# Reshaping a nanobody interface on ribosomal protein uS8

The nanobody covers a loop-rich surface of the small ribosomal subunit protein uS8. On one side, a helix end and neighbouring loops offer backbone groups and polar side chains for hydrogen bonding. On the other, a proline-containing loop and nearby aromatic rings form a more hydrophobic patch. All structures and outcomes described here come from computation, and none has been measured experimentally.

Target: MLNDPLADALSIIKNAEIRGIHKCIIRPSSKLIGGVLTLLKEKGYLGNFEFVEDGKAGIYQVELLGSINNCGVIKPRYPIKLKEMDKWEARYLPARDFGLLILTTTDGIIAHDEARKKGIGGKLLAYVY

Starting nanobody: EVQLVESGGGLVKPGGSLRLSCAASGFTVSSYMMAWFRQAPGKEREFVSKIARRGITKYADSVKGRFTISRDNAKNSLYLQMNSLRAEDTAVYYCARFGLSGGLDDIIWGQGTLVTVSS

Numbering runs sequentially along each chain rather than following an antibody scheme. In the starting design, our first lead, CDR2 faces the polar side, while CDR3 and framework residues share the hydrophobic patch.

## Leu104 to Phe

Leu104, in CDR3, rests against target Pro94 and Tyr129. With Phe here, the variant scores about level with the current lead, so Leu stays. The ring keeps target Pro94 and trades Tyr129 for Arg91 and Leu93, apparently an even exchange of packing.

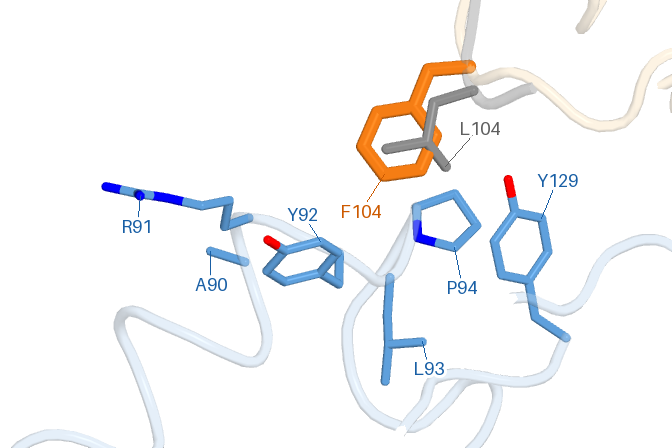
Leu104 to Phe near target Arg91, Leu93, Pro94 and Tyr129, with the old side chain gray, the new one orange and target residues blue. In every panel, a dashed line is a polar contact in that particular model; the text follows the consensus of the predictions, so the two can differ.

## Phe98 to Tyr and Gly103 to Ala

Binder Phe98, in CDR3, nestles among target Asn69, Pro94, Tyr129 and the target's own Phe98, while binder Gly103 grazes target Asn70 and Tyr129. The variant scores far below the current lead and is dropped. It yields no reliable model of the complex. Either addition could crowd the interface, and the pair cannot tell us which.

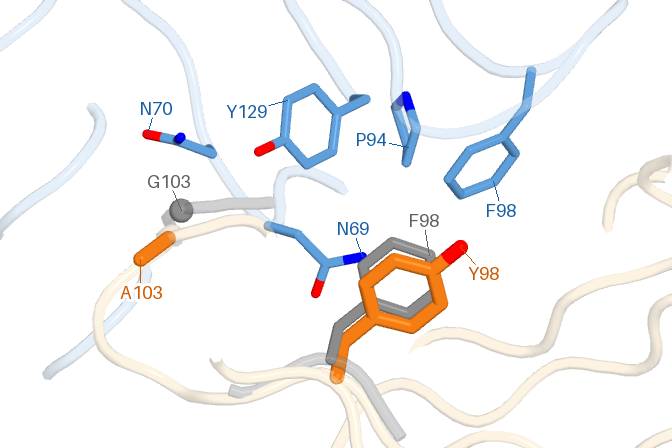
Binder Phe98 to Tyr and Gly103 to Ala, with target Asn69, Asn70, Pro94, Phe98 and Tyr129.

## Ala52 to Asn and Leu100 to Tyr

Ala52 in CDR2 only brushes target Gly66 and Ser67, and Leu100 in CDR3 hardly reaches target Ile18. Together the mutations score far above the current lead, and both are carried forward.

Asn52 hydrogen-bonds to target Ser67 and the backbone of Leu65 and Gly66, while Tyr100 lies against target Ile18 and Asn69. These gains seem to outweigh the loss of backbone hydrogen bonds from binder Ser101 to target Lys14 and binder Gly102 to target Tyr129, though neither mutation can be credited alone.

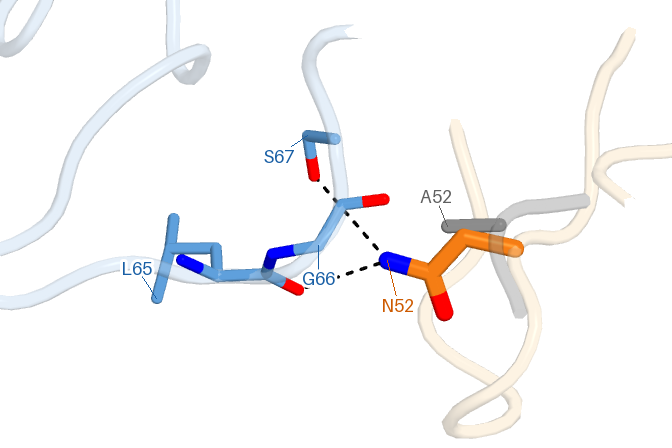
Ala52 to Asn beside target Leu65, Gly66 and Ser67.

## Met33 to Leu

Met33, in CDR1, contacts target Ser67 and Asn69. Leu scores below the current lead and is not kept. It retains only Asn69, and a backbone hydrogen bond between binder Arg45 and target Arg96 disappears. A branched hydrophobic side chain may fit this polar spot less easily than flexible Met.

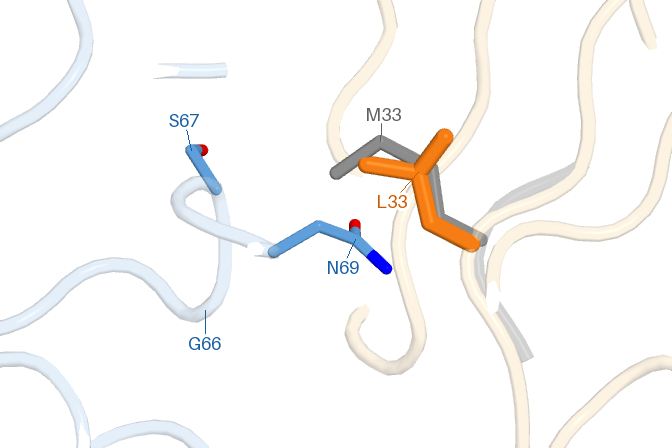
Met33 to Leu beside target Gly66, Ser67 and Asn69.

## Leu104 to Gln

In the current lead, Leu104 sits against target Tyr92, Leu93, Pro94 and Tyr129. The Gln variant scores below it, so Leu remains. Gln finds no stable partner, and binder Phe98 loses target Pro94 and Tyr129, although binder Asp105 picks up the latter. A polar amide probably cannot replace the hydrophobic packing that positions CDR3.

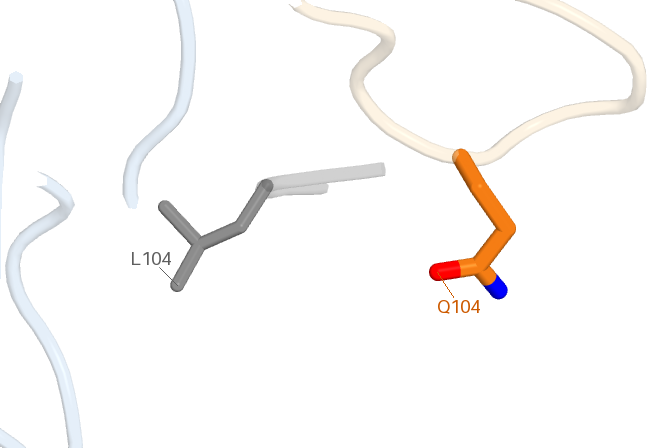
Leu104 to Gln, with the old binder overlaid on the new pose and no target residue near enough to draw.

## Asn52 to Ser

Asn52 hydrogen-bonds along the target loop from Leu65 to Ser67. Shortening it gives a variant that scores below the current lead, and Asn is retained. Ser merely skims target Leu65 and Gly66. Polarity alone seems insufficient, and the longer amide is likely needed to reach these partners.

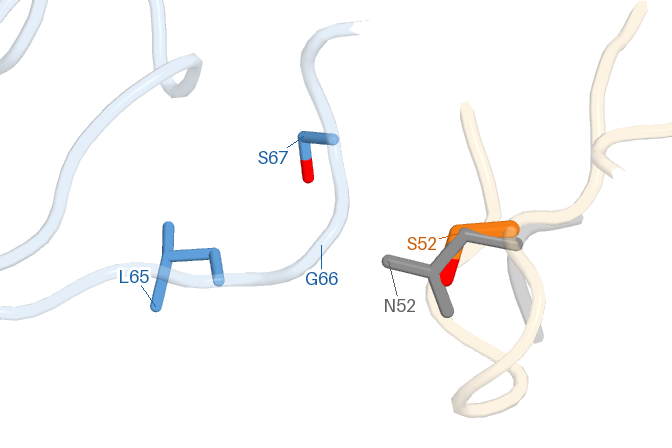
Asn52 to Ser beside target Leu65, Gly66 and Ser67.

## Arg53 to Pro and Arg54 to Ala

In CDR2, Arg53 hydrogen-bonds to the backbone of target Glu17. Arg54 lies along target His22 and Leu65 and bonds to the Leu64 backbone. This variant scores far below the current lead and is discarded.

Neither replacement holds a contact, and binder Asn52 loses its bond to target Ser67. Removing the long hydrogen-bond donors plausibly loosens this edge, and Pro may also distort the loop, but the effects cannot be separated here.

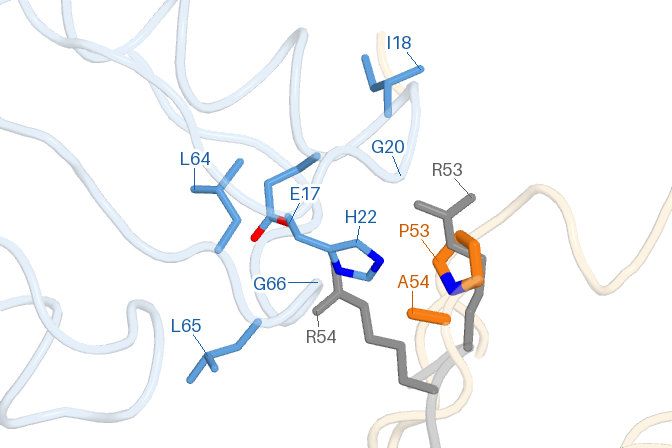
Arg53 to Pro and Arg54 to Ala, with target Glu17, Ile18, His22, Leu64 and Leu65.

## Phe98 to Tyr

Binder Phe98, still surrounded by target Asn69, Pro94, Phe98 and Tyr129, now changes on its own. Tyr scores far below the current lead, so Phe stays. No dependable pose emerges to show why, but the only chemical difference is a hydroxyl, which may lack room or a hydrogen-bond partner. This mutation could therefore account for the earlier result with Gly103 to Ala.

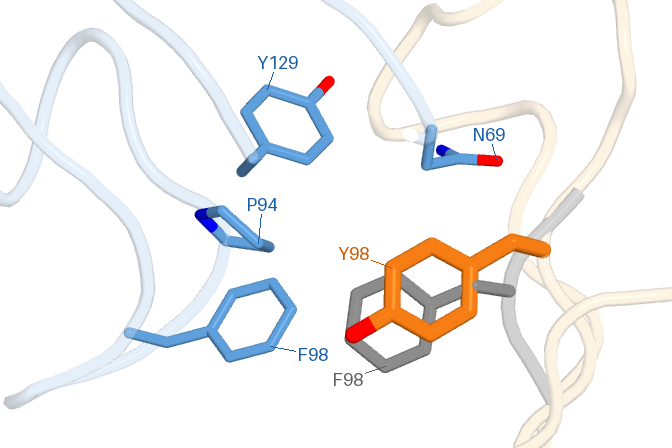
Binder Phe98 to Tyr among target Asn69, Pro94, Phe98 and Tyr129.

## Val29 to Ile and Tyr100 to Leu

Val29 in CDR1 has no consistent target contact, whereas Tyr100 touches target Ile18 and Asn69. The pair scores below the current lead, and neither is kept. Leu100 only grazes Ile18, while the backbone bonds made by binder Ser101 and Gly102 return. Lost ring packing could be responsible, but so could an indirect effect of Ile29 on CDR1.

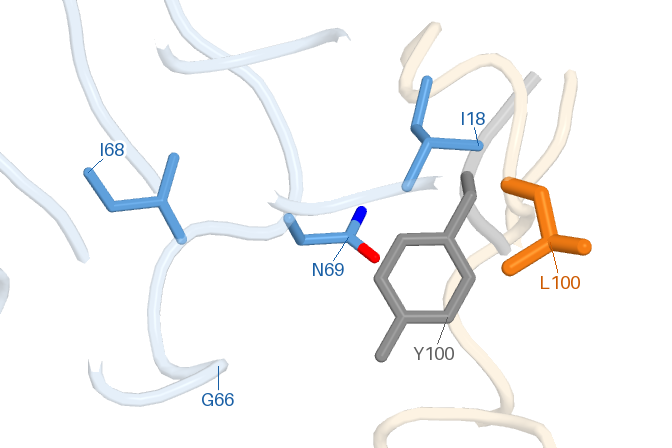
Tyr100 to Leu near target Ile18, Gly66, Ile68 and Asn69.

## Phe98 to Leu and Gly103 to Leu

Binder Phe98 spans target Asn69, Pro94, Phe98 and Tyr129, and Gly103 lies just within reach of target Asn70 and Tyr129. With Leu at both positions, the variant scores below the current lead and is set aside. Leu98 keeps only target Phe98, Leu103 adds no firm contact, and binder Leu104 loses target Tyr92 and Leu93. Thinner packing is the likely cost, and either mutation may contribute.

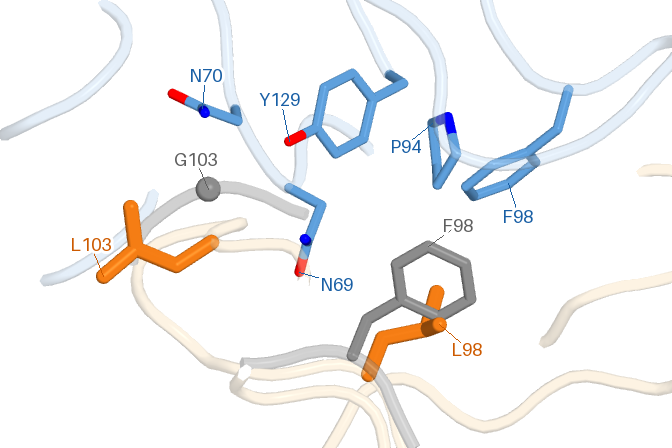
Binder Phe98 to Leu and Gly103 to Leu, with target Asn69, Asn70, Pro94, Phe98 and Tyr129.

## Gly99 to Phe and Leu104 to Gly

The backbone of Gly99, in CDR3, hydrogen-bonds to target Asn69, and Leu104 covers target Tyr92 to Pro94 and Tyr129. The combination scores far below the current lead and goes no further. Phe99 scarcely meets Asn69, Gly104 holds nothing, and binder Phe98 again loses target Pro94 and Tyr129. The resemblance to Gln104 suggests that Leu104 supports the surrounding packing, although bulk at position 99 may add its own penalty.

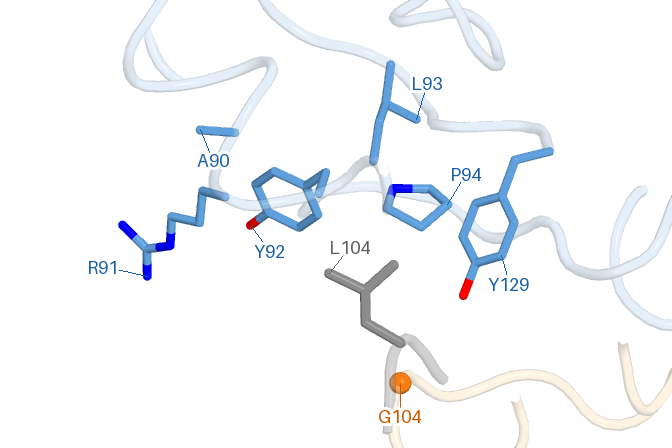
Leu104 to Gly beside target Tyr92, Leu93, Pro94 and Tyr129.

## Met33 to Ser

Met33 leans on target Ser67 and Asn69 without hydrogen-bonding to either. Ser scores above the current lead and is carried forward. Its hydroxyl bonds to target Asn69, while binder Gly99 gives up its bond to that residue and binder Phe98 loses target Pro94. Taken with the Leu result, this suggests that a small polar group suits the site better than hydrophobic bulk.

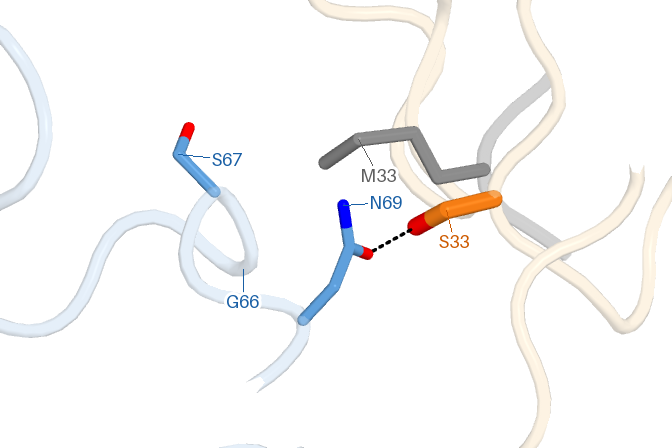
Met33 to Ser beside target Gly66, Ser67 and Asn69.

## Lys50 to His

Lys50, in CDR2, bonds to the backbone of target Ser67 and touches target Phe98. The His variant scores above the current lead and replaces it. His keeps the Phe98 contact and hydrogen-bonds to target Asn69. Elsewhere, binder Phe47 gains contact with target Asp97, and binder Lys58 loses its bond to the target Lys43 backbone. A polar ring may suit this boundary between an amide and an aromatic side chain.

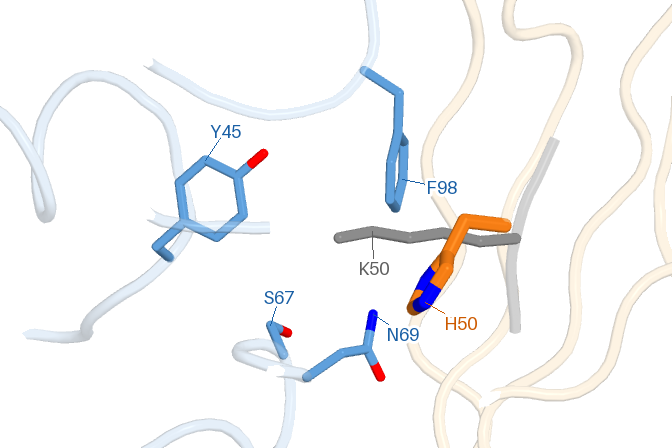
Lys50 to His among target Tyr45, Ser67, Asn69 and Phe98.

## Asn52 to Ser alongside Ser33 and His50

With these neighbours in place, Asn52 still bonds to target Leu65, Gly66 and Ser67. Ser again scores below the current lead and is rejected. It makes only glancing contact with Gly66, so the new bonds to target Asn69 apparently do not make Asn52 dispensable.

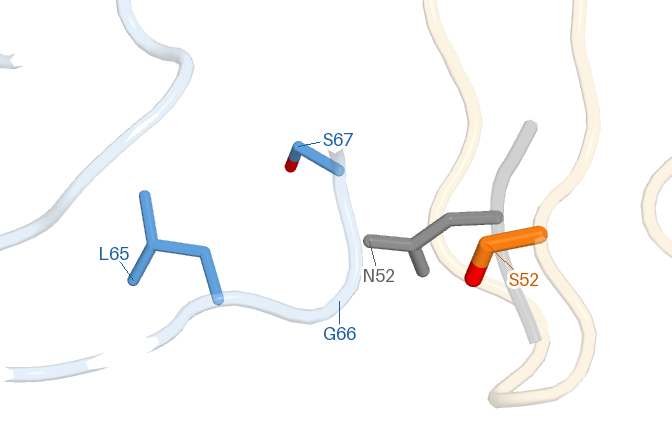
Asn52 to Ser against target Leu65, Gly66 and Ser67.

## Arg54 to Leu

Arg54 stretches across target His22 and Leu65 to bond with the Leu64 backbone. Leu scores far below the current lead, and Arg stays. The shorter side chain loses the hydrogen bond and most of the packing, and a distant salt bridge between binder Glu44 and target Arg96 also goes. The site seems to need reach and a polar tip, consistent with the earlier variant containing Ala54.

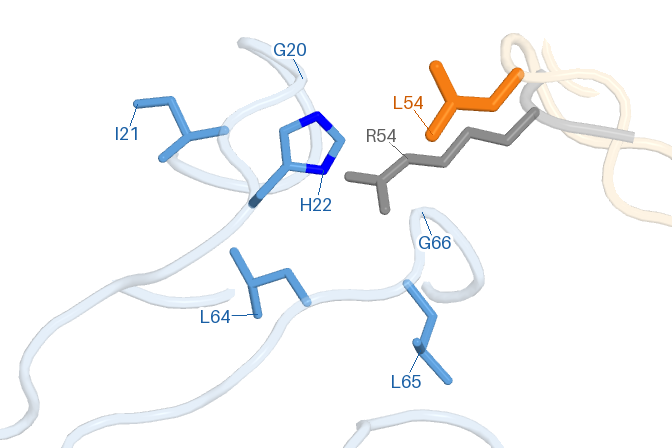
Arg54 to Leu near target His22, Leu64 and Leu65.

## Tyr100 to Leu

In the current lead, Tyr100 rests on target Ile18 alone. Leu scores about the same and is not adopted. It just brushes Ile18, so the ring appears to add little here. That hints that Asn52 and Ile29 mattered more in the earlier paired mutations, but the background has changed, and Tyr100 then also reached target Asn69.

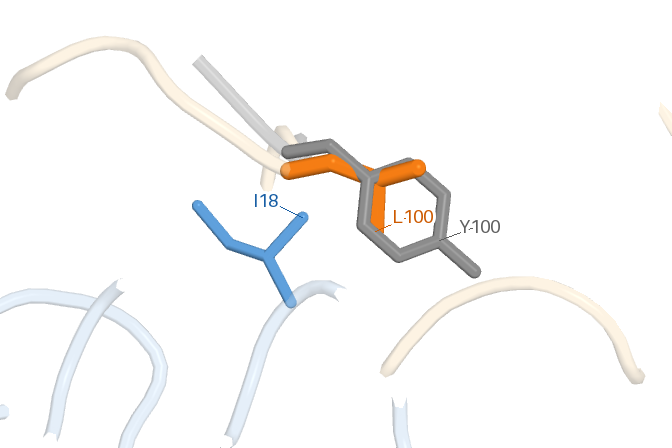
Tyr100 to Leu beside target Ile18.

## Tyr100 to Lys

The same Tyr100, lying on target Ile18, now gives way to a flexible, charged side chain. The variant scores roughly on a par with the current lead, which keeps Tyr. Lys makes only slight contact with Ile18, and binder Arg53 loses its bond to that residue's backbone. Position 100 is probably exposed enough to accept varied chemistry.

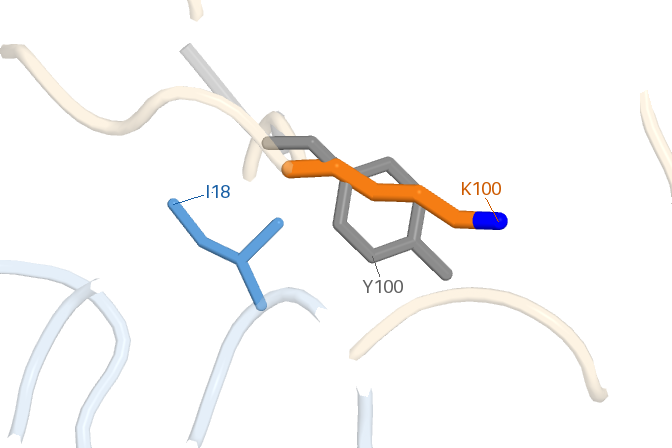
Tyr100 to Lys beside target Ile18.

## The final design

The best design carries Met33 to Ser, Lys50 to His, Ala52 to Asn and Leu100 to Tyr. It scores far above the start, and its interface is predicted with confidence.

Final nanobody: EVQLVESGGGLVKPGGSLRLSCAASGFTVSSYSMAWFRQAPGKEREFVSHINRRGITKYADSVKGRFTISRDNAKNSLYLQMNSLRAEDTAVYYCARFGYSGGLDDIIWGQGTLVTVSS

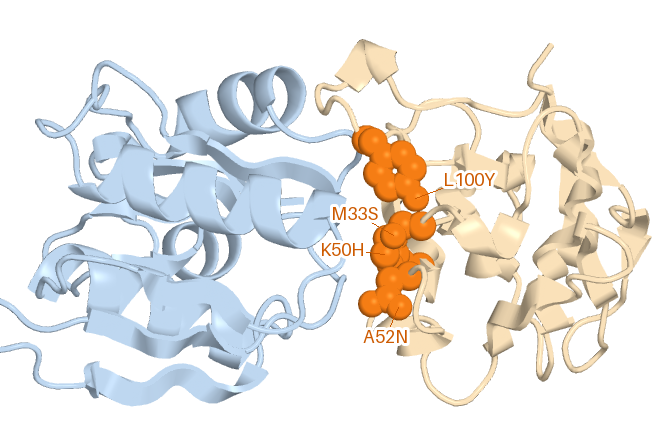
The whole final complex, with the target pale blue, the binder pale orange and side chains that differ from the start as orange spheres.

## What this target wants from a binder

On the polar side, the predictions favor hydrogen-bonding side chains of suitable length. Binder Ser33 and His50 meet target Asn69, Asn52 engages the target loop from Leu65 to Ser67, and Arg54 reaches across target His22 and Leu65 to the Leu64 backbone.

On the hydrophobic side, they favor Phe at binder position 98 and a substantial nonpolar residue, Leu or Phe, at 104 against target Pro94. Framework Phe37 and Phe47 also cover target Phe98, although no variant tests them. Binder position 100 accepts Tyr, Leu or Lys in the final background.

The predictions argue against Tyr at binder position 98 and Leu at 54 most strongly, and also against Ser at 52, Leu at 33 and Gln at 104. Paired mutations that strip the CDR2 arginines or enlarge Gly99 or Gly103 in CDR3 also fare poorly, though the glycine changes are never tested alone.